The starting design is a 91-residue minibinder that lays a four-stranded sheet against a GIY-YIG domain-containing protein from Alcanivorax.

Target sequence: MQQWWVYMVECADRSLYTGISTEPARRFHEHNTSPKGARYTRARRPVRPVLLLPGGDRASASQLEARIKRLSRRDKQRLLAALQAEKRQQPLSVWIDTLREP

Starting binder: MSEEELKELIRREARRAFRELRPHDRVDFEVESEGRRIYVYFFRDADGDLTLFVASLTSRRLLVVMRLRKGEAERSIERALRVLEGALAAE

Predicted starting complex, target first:
């Protein structure tokens, strides 16, 4: 069973790029260092990973990716801030589960 | 492995990453802990900090997302382990 991941990187201009991959560690490297990185991220290097979510199969990961991409920049920043809180008032996973629902 | 063994592994690997991981490089691994498949990922940021992700592949949940600061490496590692502990307890 192949595990797909949904990921997000923050670019040098603070813009956010979302994608899916079965090998996110390799994909992050490509975004930073390889001609195989996306045109968007190649133009805005260096990039750093800010989100890495298990997505399940490809269809599930693609649905989650699409929902994250439809978020406004403000809502993406709110999602990232909630996920990165050092002292969590709520389970981290609650925010992700709402995005996975049909 | 036990939850304590998982925390010690992450502590050891974070220290190793601060020592050895070059900017923009990464290390990742999967382990089983108390019946859960756990994925751990460290990324070395350009400024020398680490980005840590910990996820449960069993529950499909992200357990930790944290930046470990090189200027307070031990403190930030221990903070991340406390976050992990809370996330595992909420499972």
């Amino acid at each position: 069973m192949q595990q797909w991941w949904v990921y997000m990187v923050e670019c040098a201009d603070r813009s956010l790029y979302t994608g899916i991959s079965t090998e996110p560690a390799r994909r992050f490297h490509e975004h930073n260092t390889s001609p195989k990185g996306a045109r968007y991220t190649r133009a805005r290097r260096p990039v750093r990973p800010v989100l890495l979510l298990p997505g399940g199969d490809r269809a599930s990961a693609s649905q989650l990716e699409a929902r994250i991409k439809r978020l406004s920049r403000r809502d993406k920043q709110r999602l990232l801030a909630a996920l990165q809180a050092e002292k969590r008032q709520q389970p981290l996973s609650v925010w992700i589960d709402t995005l996975r629902e049909p | 492995m036990s939850e304590e063994e998982l925390k010690e592994l992450i502590r050891r690997e974070a220290r190793r990453a601060f020592r050895e991981l070059r900017p923009h490089d990464r290390v990742d691994f999967e382990v089983e802990s108390e019946g859960r498949r756990i994925y751990v990922y460290f990324f070395r940021d350009a400024d020398g900090d680490l980005t840590l992700f910990v996820a449960s592949l069993t529950s499909r949940r992200l357990l930790v997302v944290m930046r470990l600061r090189k200027g307070e490496a031990e403190r930030s590692i221990e903070r991340a382990l406390r976050v992990l502990e809370g996330a595992l307890a909420a499972e």

All structures here are modeled, and every verdict on binding is a prediction from a computed interface score, not a measurement.

At the center, the binder's Phe53 lies along target residues Pro49 to Leu52. Around it, binder Tyr39 meets target Trp5 and Leu52, binder Tyr41 reaches the target helix bearing Ala25 and Phe28, and binder Phe43 rests on target Arg48 and Pro49. Farther out, the binder's Arg61 and Arg79 form salt bridges with the target's Asp97 and Glu86. Each variant is made from, and compared with, the best design so far, called the template.

## Variant 1: positions 26, 41 and 62

With glutamate in place of Arg26, phenylalanine in place of Tyr41 and isoleucine in place of Leu62, computed binding goes up. Glu26 keeps the contact with target Ala25 and adds a hydrogen bond to the backbone of target His29. Phe41, lacking the hydroxyl, adds target Pro49 to its nonpolar neighbors, while Ile62 stays on target Leu53. No single change can take the credit, and all three enter the template.

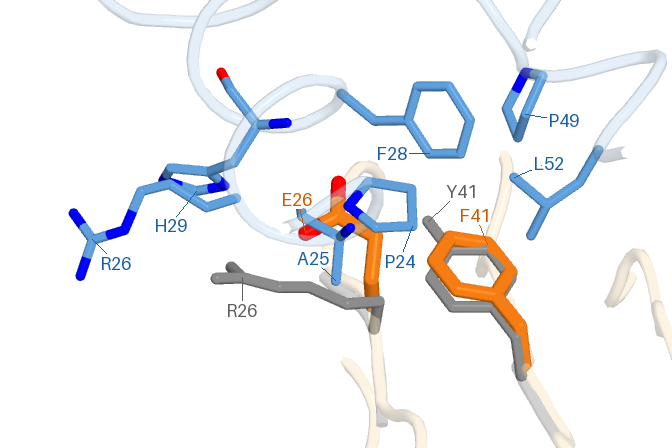
Phenylalanine in place of Tyr41 and glutamate in place of Arg26 near target Ala25, Phe28, His29 and Pro49, with old side chains gray, new ones orange and target residues blue. These views use one predicted model apiece and draw its polar contacts as dashes; only those that persist from model to model count as bonds in the text.

## Variant 2: position 60

Serine in place of Arg60 is predicted to impair binding severely. The arginine hydrogen-bonds to the backbone of target Gly55 and shares a backbone hydrogen bond with target Arg100, despite their like charges. With serine, the binder cannot be placed reliably. The short side chain may be unable to reach Gly55.

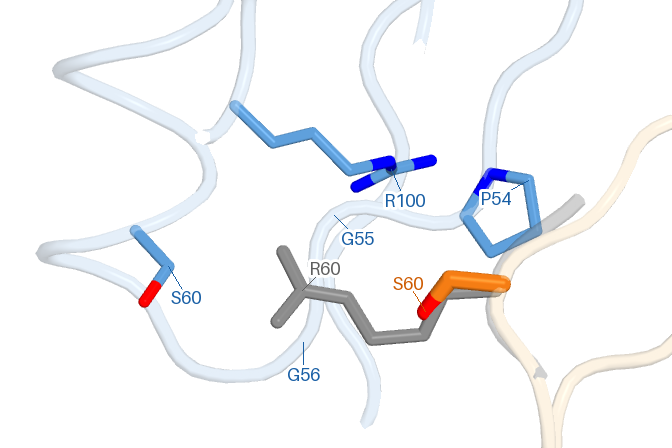
Serine in place of Arg60, laid onto the template's pose near target Gly55 and Arg100.

## Variant 3: position 43

Methionine in place of Phe43 is far inferior by the score. The template's ring lies against target Arg48 and Pro49, whereas the variant has no dependable docking arrangement. Since methionine is also nonpolar, the flat, rigid shape of the ring probably matters.

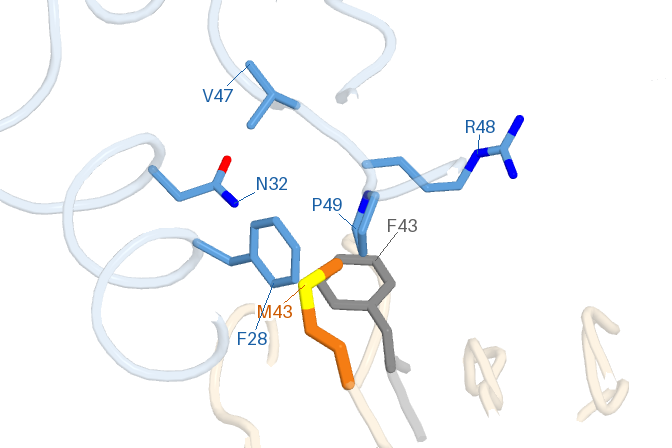
Methionine in place of Phe43, beside target Arg48 and Pro49.

## Variant 4: position 39

The predicted effect of phenylalanine in place of Tyr39 is negative. The ring keeps target Trp5 but loses target Leu52, while binder His24 gains a contact with target Asn32. The hydroxyl may help position the ring, although no hydrogen bond to the target is evident.

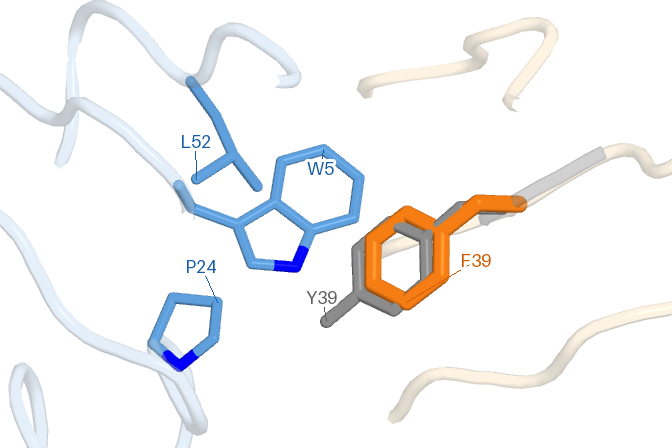
Phenylalanine in place of Tyr39, with target Trp5, Pro24 and Leu52.

## Variant 5: position 62

Leucine in place of Ile62, a return to the starting residue, is predicted to improve binding. Both isomers touch target Leu53, but leucine also reaches target Leu92, perhaps because it branches farther from the backbone. This suggests that the first variant's gain comes from position 26, position 41 or both. Leu62 joins the template.

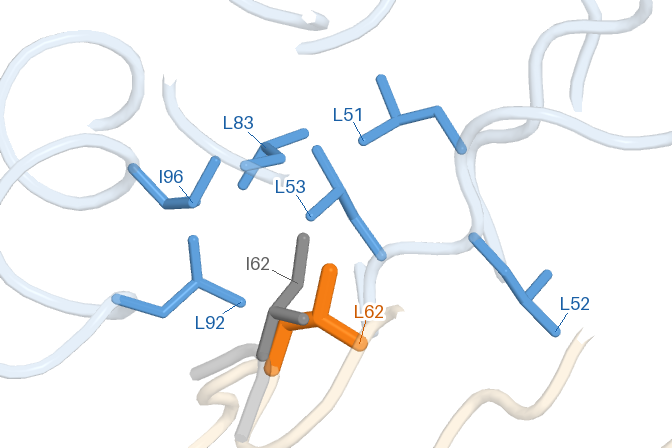
Leucine in place of Ile62, near target Leu53 and Leu92.

## Variant 6: position 25

Histidine in place of Asp25 leaves computed binding about level. The aspartate only grazes target His29, and the histidine settles against it. The closer contact brings no clear advantage, so Asp25 stays.

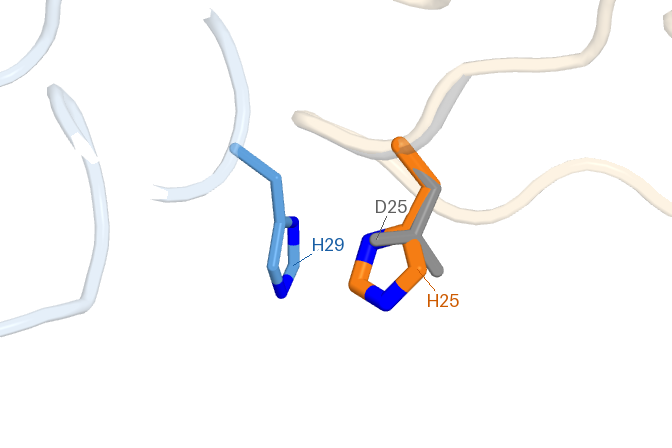
Histidine in place of Asp25, next to target His29.

## Variant 7: position 61

With leucine in place of Arg61, the predicted effect is neutral. A salt bridge to target Asp97 and a hydrogen bond to target Ser93 disappear, and leucine merely brushes target Pro54. Such polar links may earn little more than it costs to strip water from them. The template keeps Arg61.

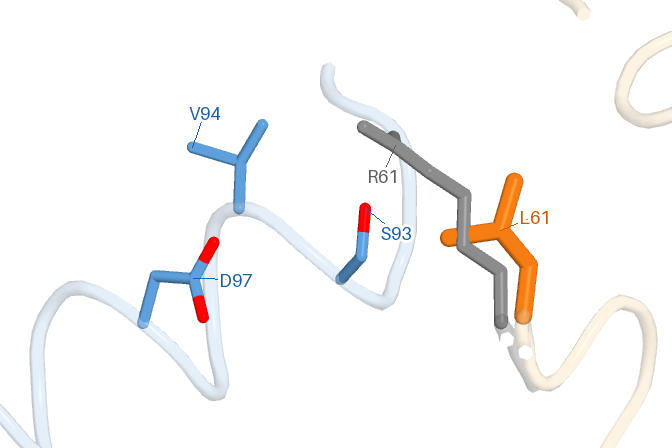
Leucine in place of Arg61, near target Ser93 and Asp97.

## Variant 8: positions 43, 51 and 53

Aspartate in place of Phe43, methionine in place of Thr51 and isoleucine in place of Phe53 send computed binding sharply down. In the template, the two rings cover target Arg48 through Leu52, while Thr51 hardly meets the target. The variant yields no trustworthy complex. Losing both rings is a likely cause, though the three effects cannot be separated.

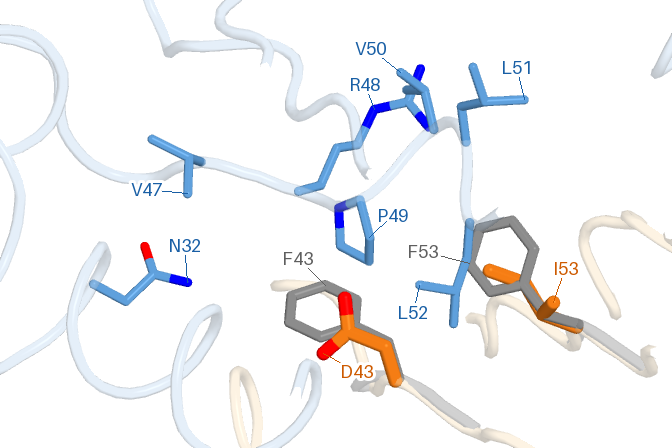
Aspartate in place of Phe43 and isoleucine in place of Phe53, laid onto the template's pose along target Val47 to Leu52.

## Variant 9: positions 55, 62 and 66

Leucine in place of Ala55, methionine in place of Leu62 and glutamate in place of Met66 have a strongly negative predicted effect. Yet contacts grow: binder Leu55 adds target Leu52, Met62 trades target Leu92 for Leu51, Leu52 and Ser93, and Glu66 pairs with target Arg88. Elsewhere, binder Glu26 stops resting on target Phe28 and His29. The new side chains may shift the sheet, but the contacts single out no cause.

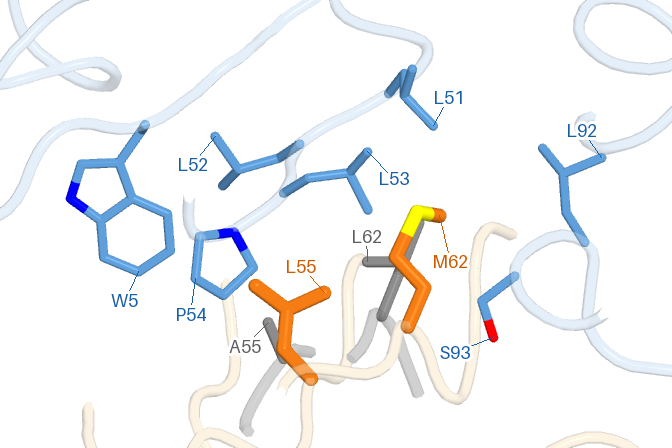
Methionine in place of Leu62 and leucine in place of Ala55, near target Trp5, Leu52, Leu53 and Ser93.

## Variant 10: position 66

Glutamate in place of Met66, now alone, is about equal by the score. Neither side chain holds a lasting contact with the target, and Met66 stays. The preceding loss therefore more likely involves position 55 or 62.

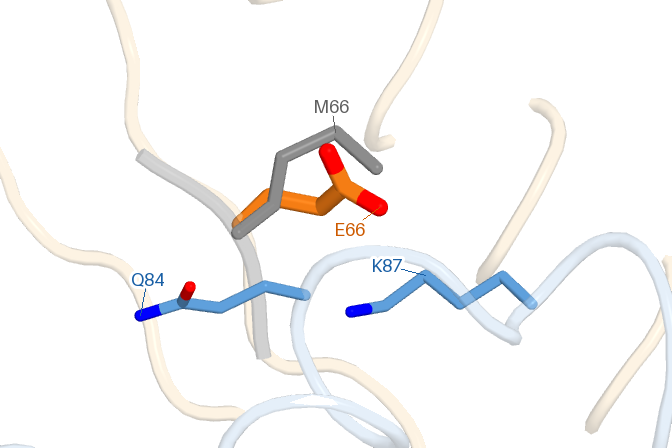
Glutamate in place of Met66, with target Gln84 and Lys87.

## Variant 11: position 24

Tyrosine in place of His24 is predicted to impair binding. Histidine touches target Pro46, whereas tyrosine lies on target Asn32 and Thr33 and makes a backbone hydrogen bond with target His29. Binder Glu26 loses its hold on that helix, although the binder gains contacts elsewhere. This exchange does not clearly explain the decline.

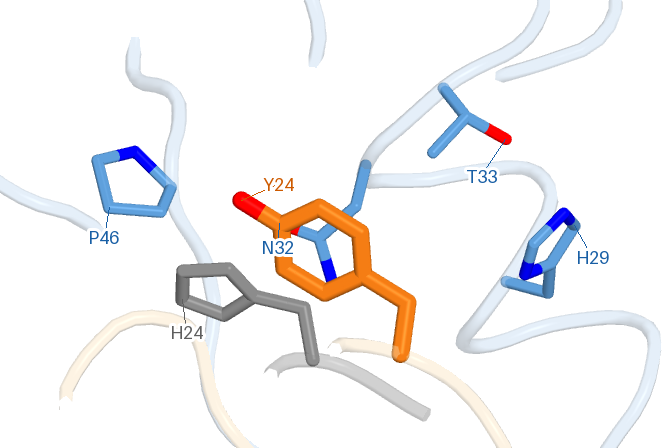
Tyrosine in place of His24, among target His29, Asn32, Thr33 and Pro46.

## Variant 12: position 67

Asparagine in place of Arg67 leaves computed binding essentially unchanged. Although Arg67 lies near the like-charged target Arg48 in the starting design, neither residue engages the target consistently here, so there seems little repulsion to relieve. Arg67 remains.

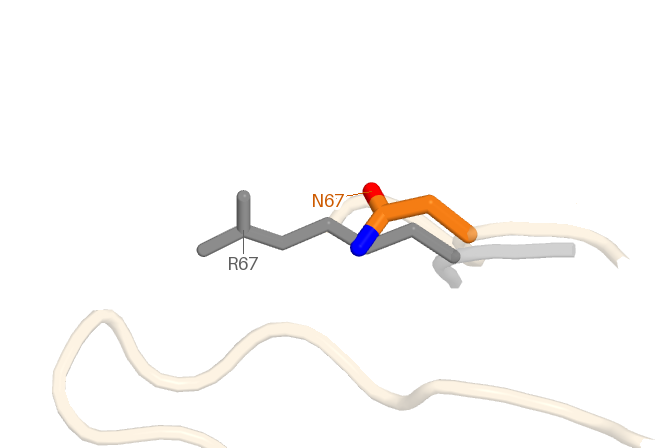
Asparagine in place of Arg67, with no target residue close enough to draw.

## Variant 13: positions 53, 61 and 63

With isoleucine in place of Phe53, lysine in place of Arg61 and glutamate in place of Leu63, the design is far inferior by the score. Of the target stretch from Pro49 to Leu52, Ile53 retains only Leu52. Lys61 lacks the salt bridge to target Asp97, and position 63 remains at the fringe. Because position 61 tolerates leucine, the missing ring is the leading suspect, though a charge at 63 could contribute.

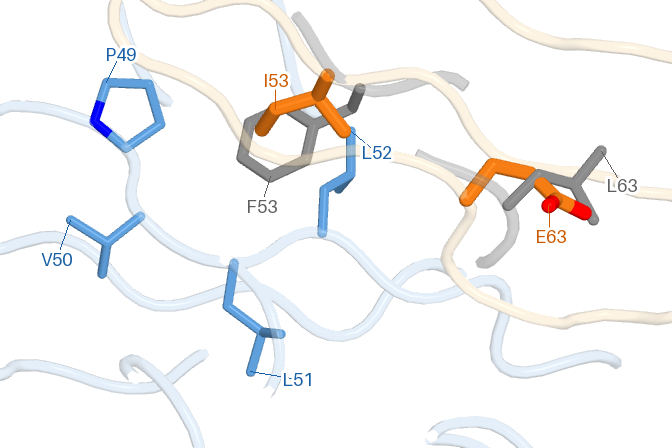
Isoleucine in place of Phe53 and glutamate in place of Leu63, with target Pro49 to Leu52.

## Variant 14: position 26

With phenylalanine in place of Glu26, computed binding goes down steeply. Glutamate lies against target Phe28 and His29 and hydrogen-bonds to the latter's backbone. The ring touches only target Ala25, and binder Leu57 parts from target Pro54. A bulky, rigid group may keep the sheet from seating against the helix.

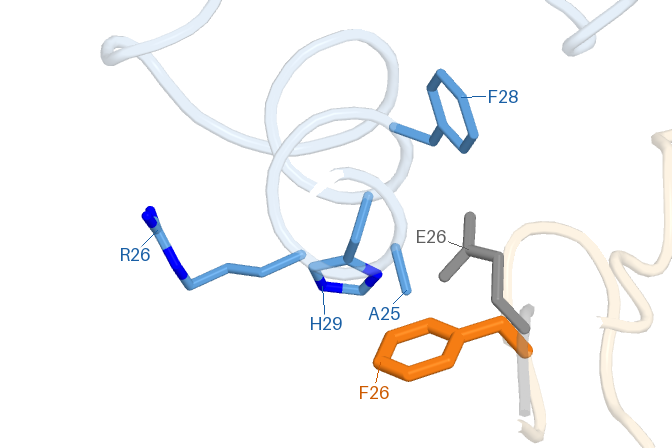
Phenylalanine in place of Glu26, facing target Ala25, Phe28 and His29.

## Variant 15: positions 43, 51 and 57

Histidine in place of Phe43, leucine in place of Thr51 and glutamine in place of Leu57 together have a negative predicted effect. His43 preserves the contacts with target Arg48 and Pro49, and Leu51 stays marginal. Gln57 loses target Pro54, while binder Phe53 and Glu26 lose target Pro49 and His29, respectively. More polar residues at 43 and 57 may suit these proline surfaces poorly, but neither change is tested alone.

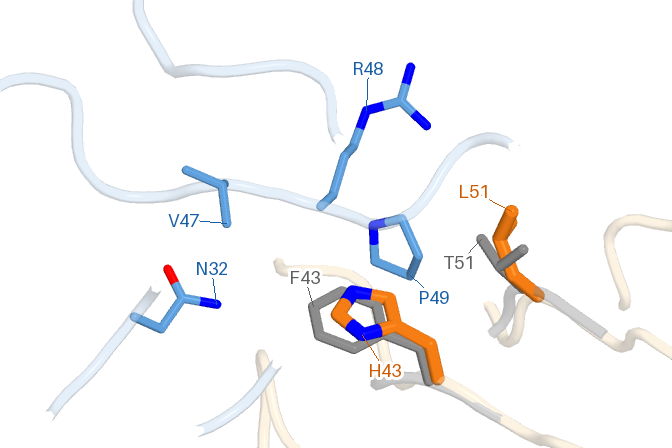
Histidine in place of Phe43 and leucine in place of Thr51, near target Arg48 and Pro49.

## Variant 16: position 26

Alanine in place of Glu26 is superior by the score. It gives up the glutamate's contacts with target Phe28 and His29 and touches only Ala25. Binder His24 moves from target Pro46 to Asn32 and Thr33, gaining a backbone hydrogen bond with His29. Similar His24 contacts occur in inferior variants, so they cannot alone explain the gain. Since phenylalanine at 26 also touches only Ala25, the likelier advantage is alanine's small size, which may let the sheet sit more comfortably. Ala26 is kept.

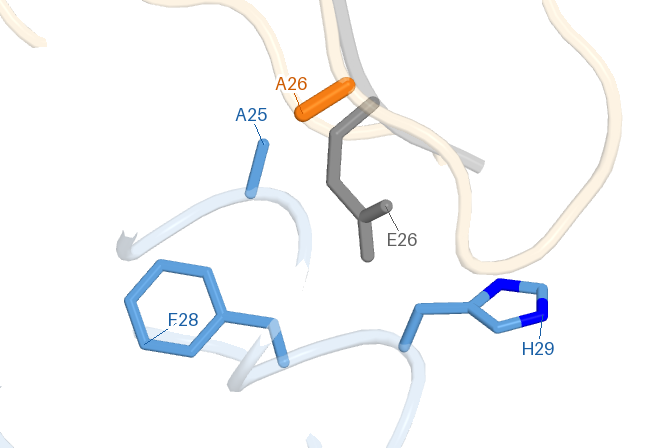
Alanine in place of Glu26, facing target Ala25, Phe28 and His29.

## The resulting design

Variant 16 is the best overall, with predicted binding far above that of the starting design. It differs only by alanine in place of Arg26 and phenylalanine in place of Tyr41.

Final binder: MSEEELKELIRREARRAFRELRPHDAVDFEVESEGRRIYVFFFRDADGDLTLFVASLTSRRLLVVMRLRKGEAERSIERALRVLEGALAAE

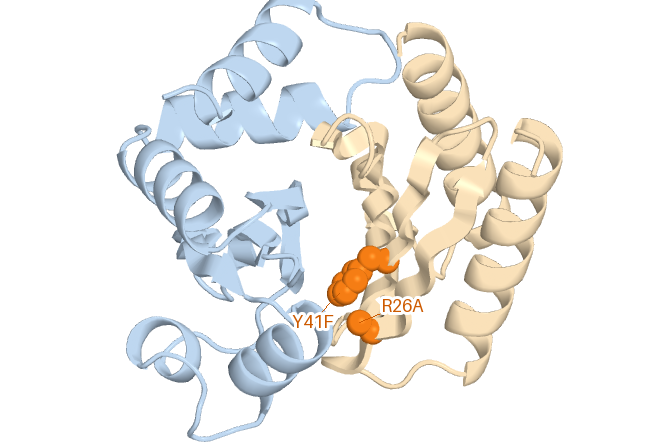
The whole final complex, with the target pale blue, the binder pale orange and the side chains that differ from the start, Ala26 and Phe41, as orange spheres.

## What the target asks of a binder

The predictions favor an aromatic sheet face, with binder Phe43 and Phe53 covering target Arg48 through Leu52. Beside them, tyrosine is preferred to phenylalanine at 39, against target Trp5. Phe41 fits against target Phe28 and Leu52, though its own contribution is never isolated. Around this core, the models prefer a small residue at binder position 26, histidine over tyrosine at 24, arginine over serine at 60 and leucine over isoleucine at 62. Support for a small Ala55 and a nonpolar Leu57 near target Pro54 comes only from combined changes.

Binder positions 25, 61, 66 and 67 tolerate the single changes tried, even when a salt bridge is lost. The predictions argue against removing the central rings, shortening Arg60 to serine or placing a bulky ring at 26, and they do not reliably reward extra contacts.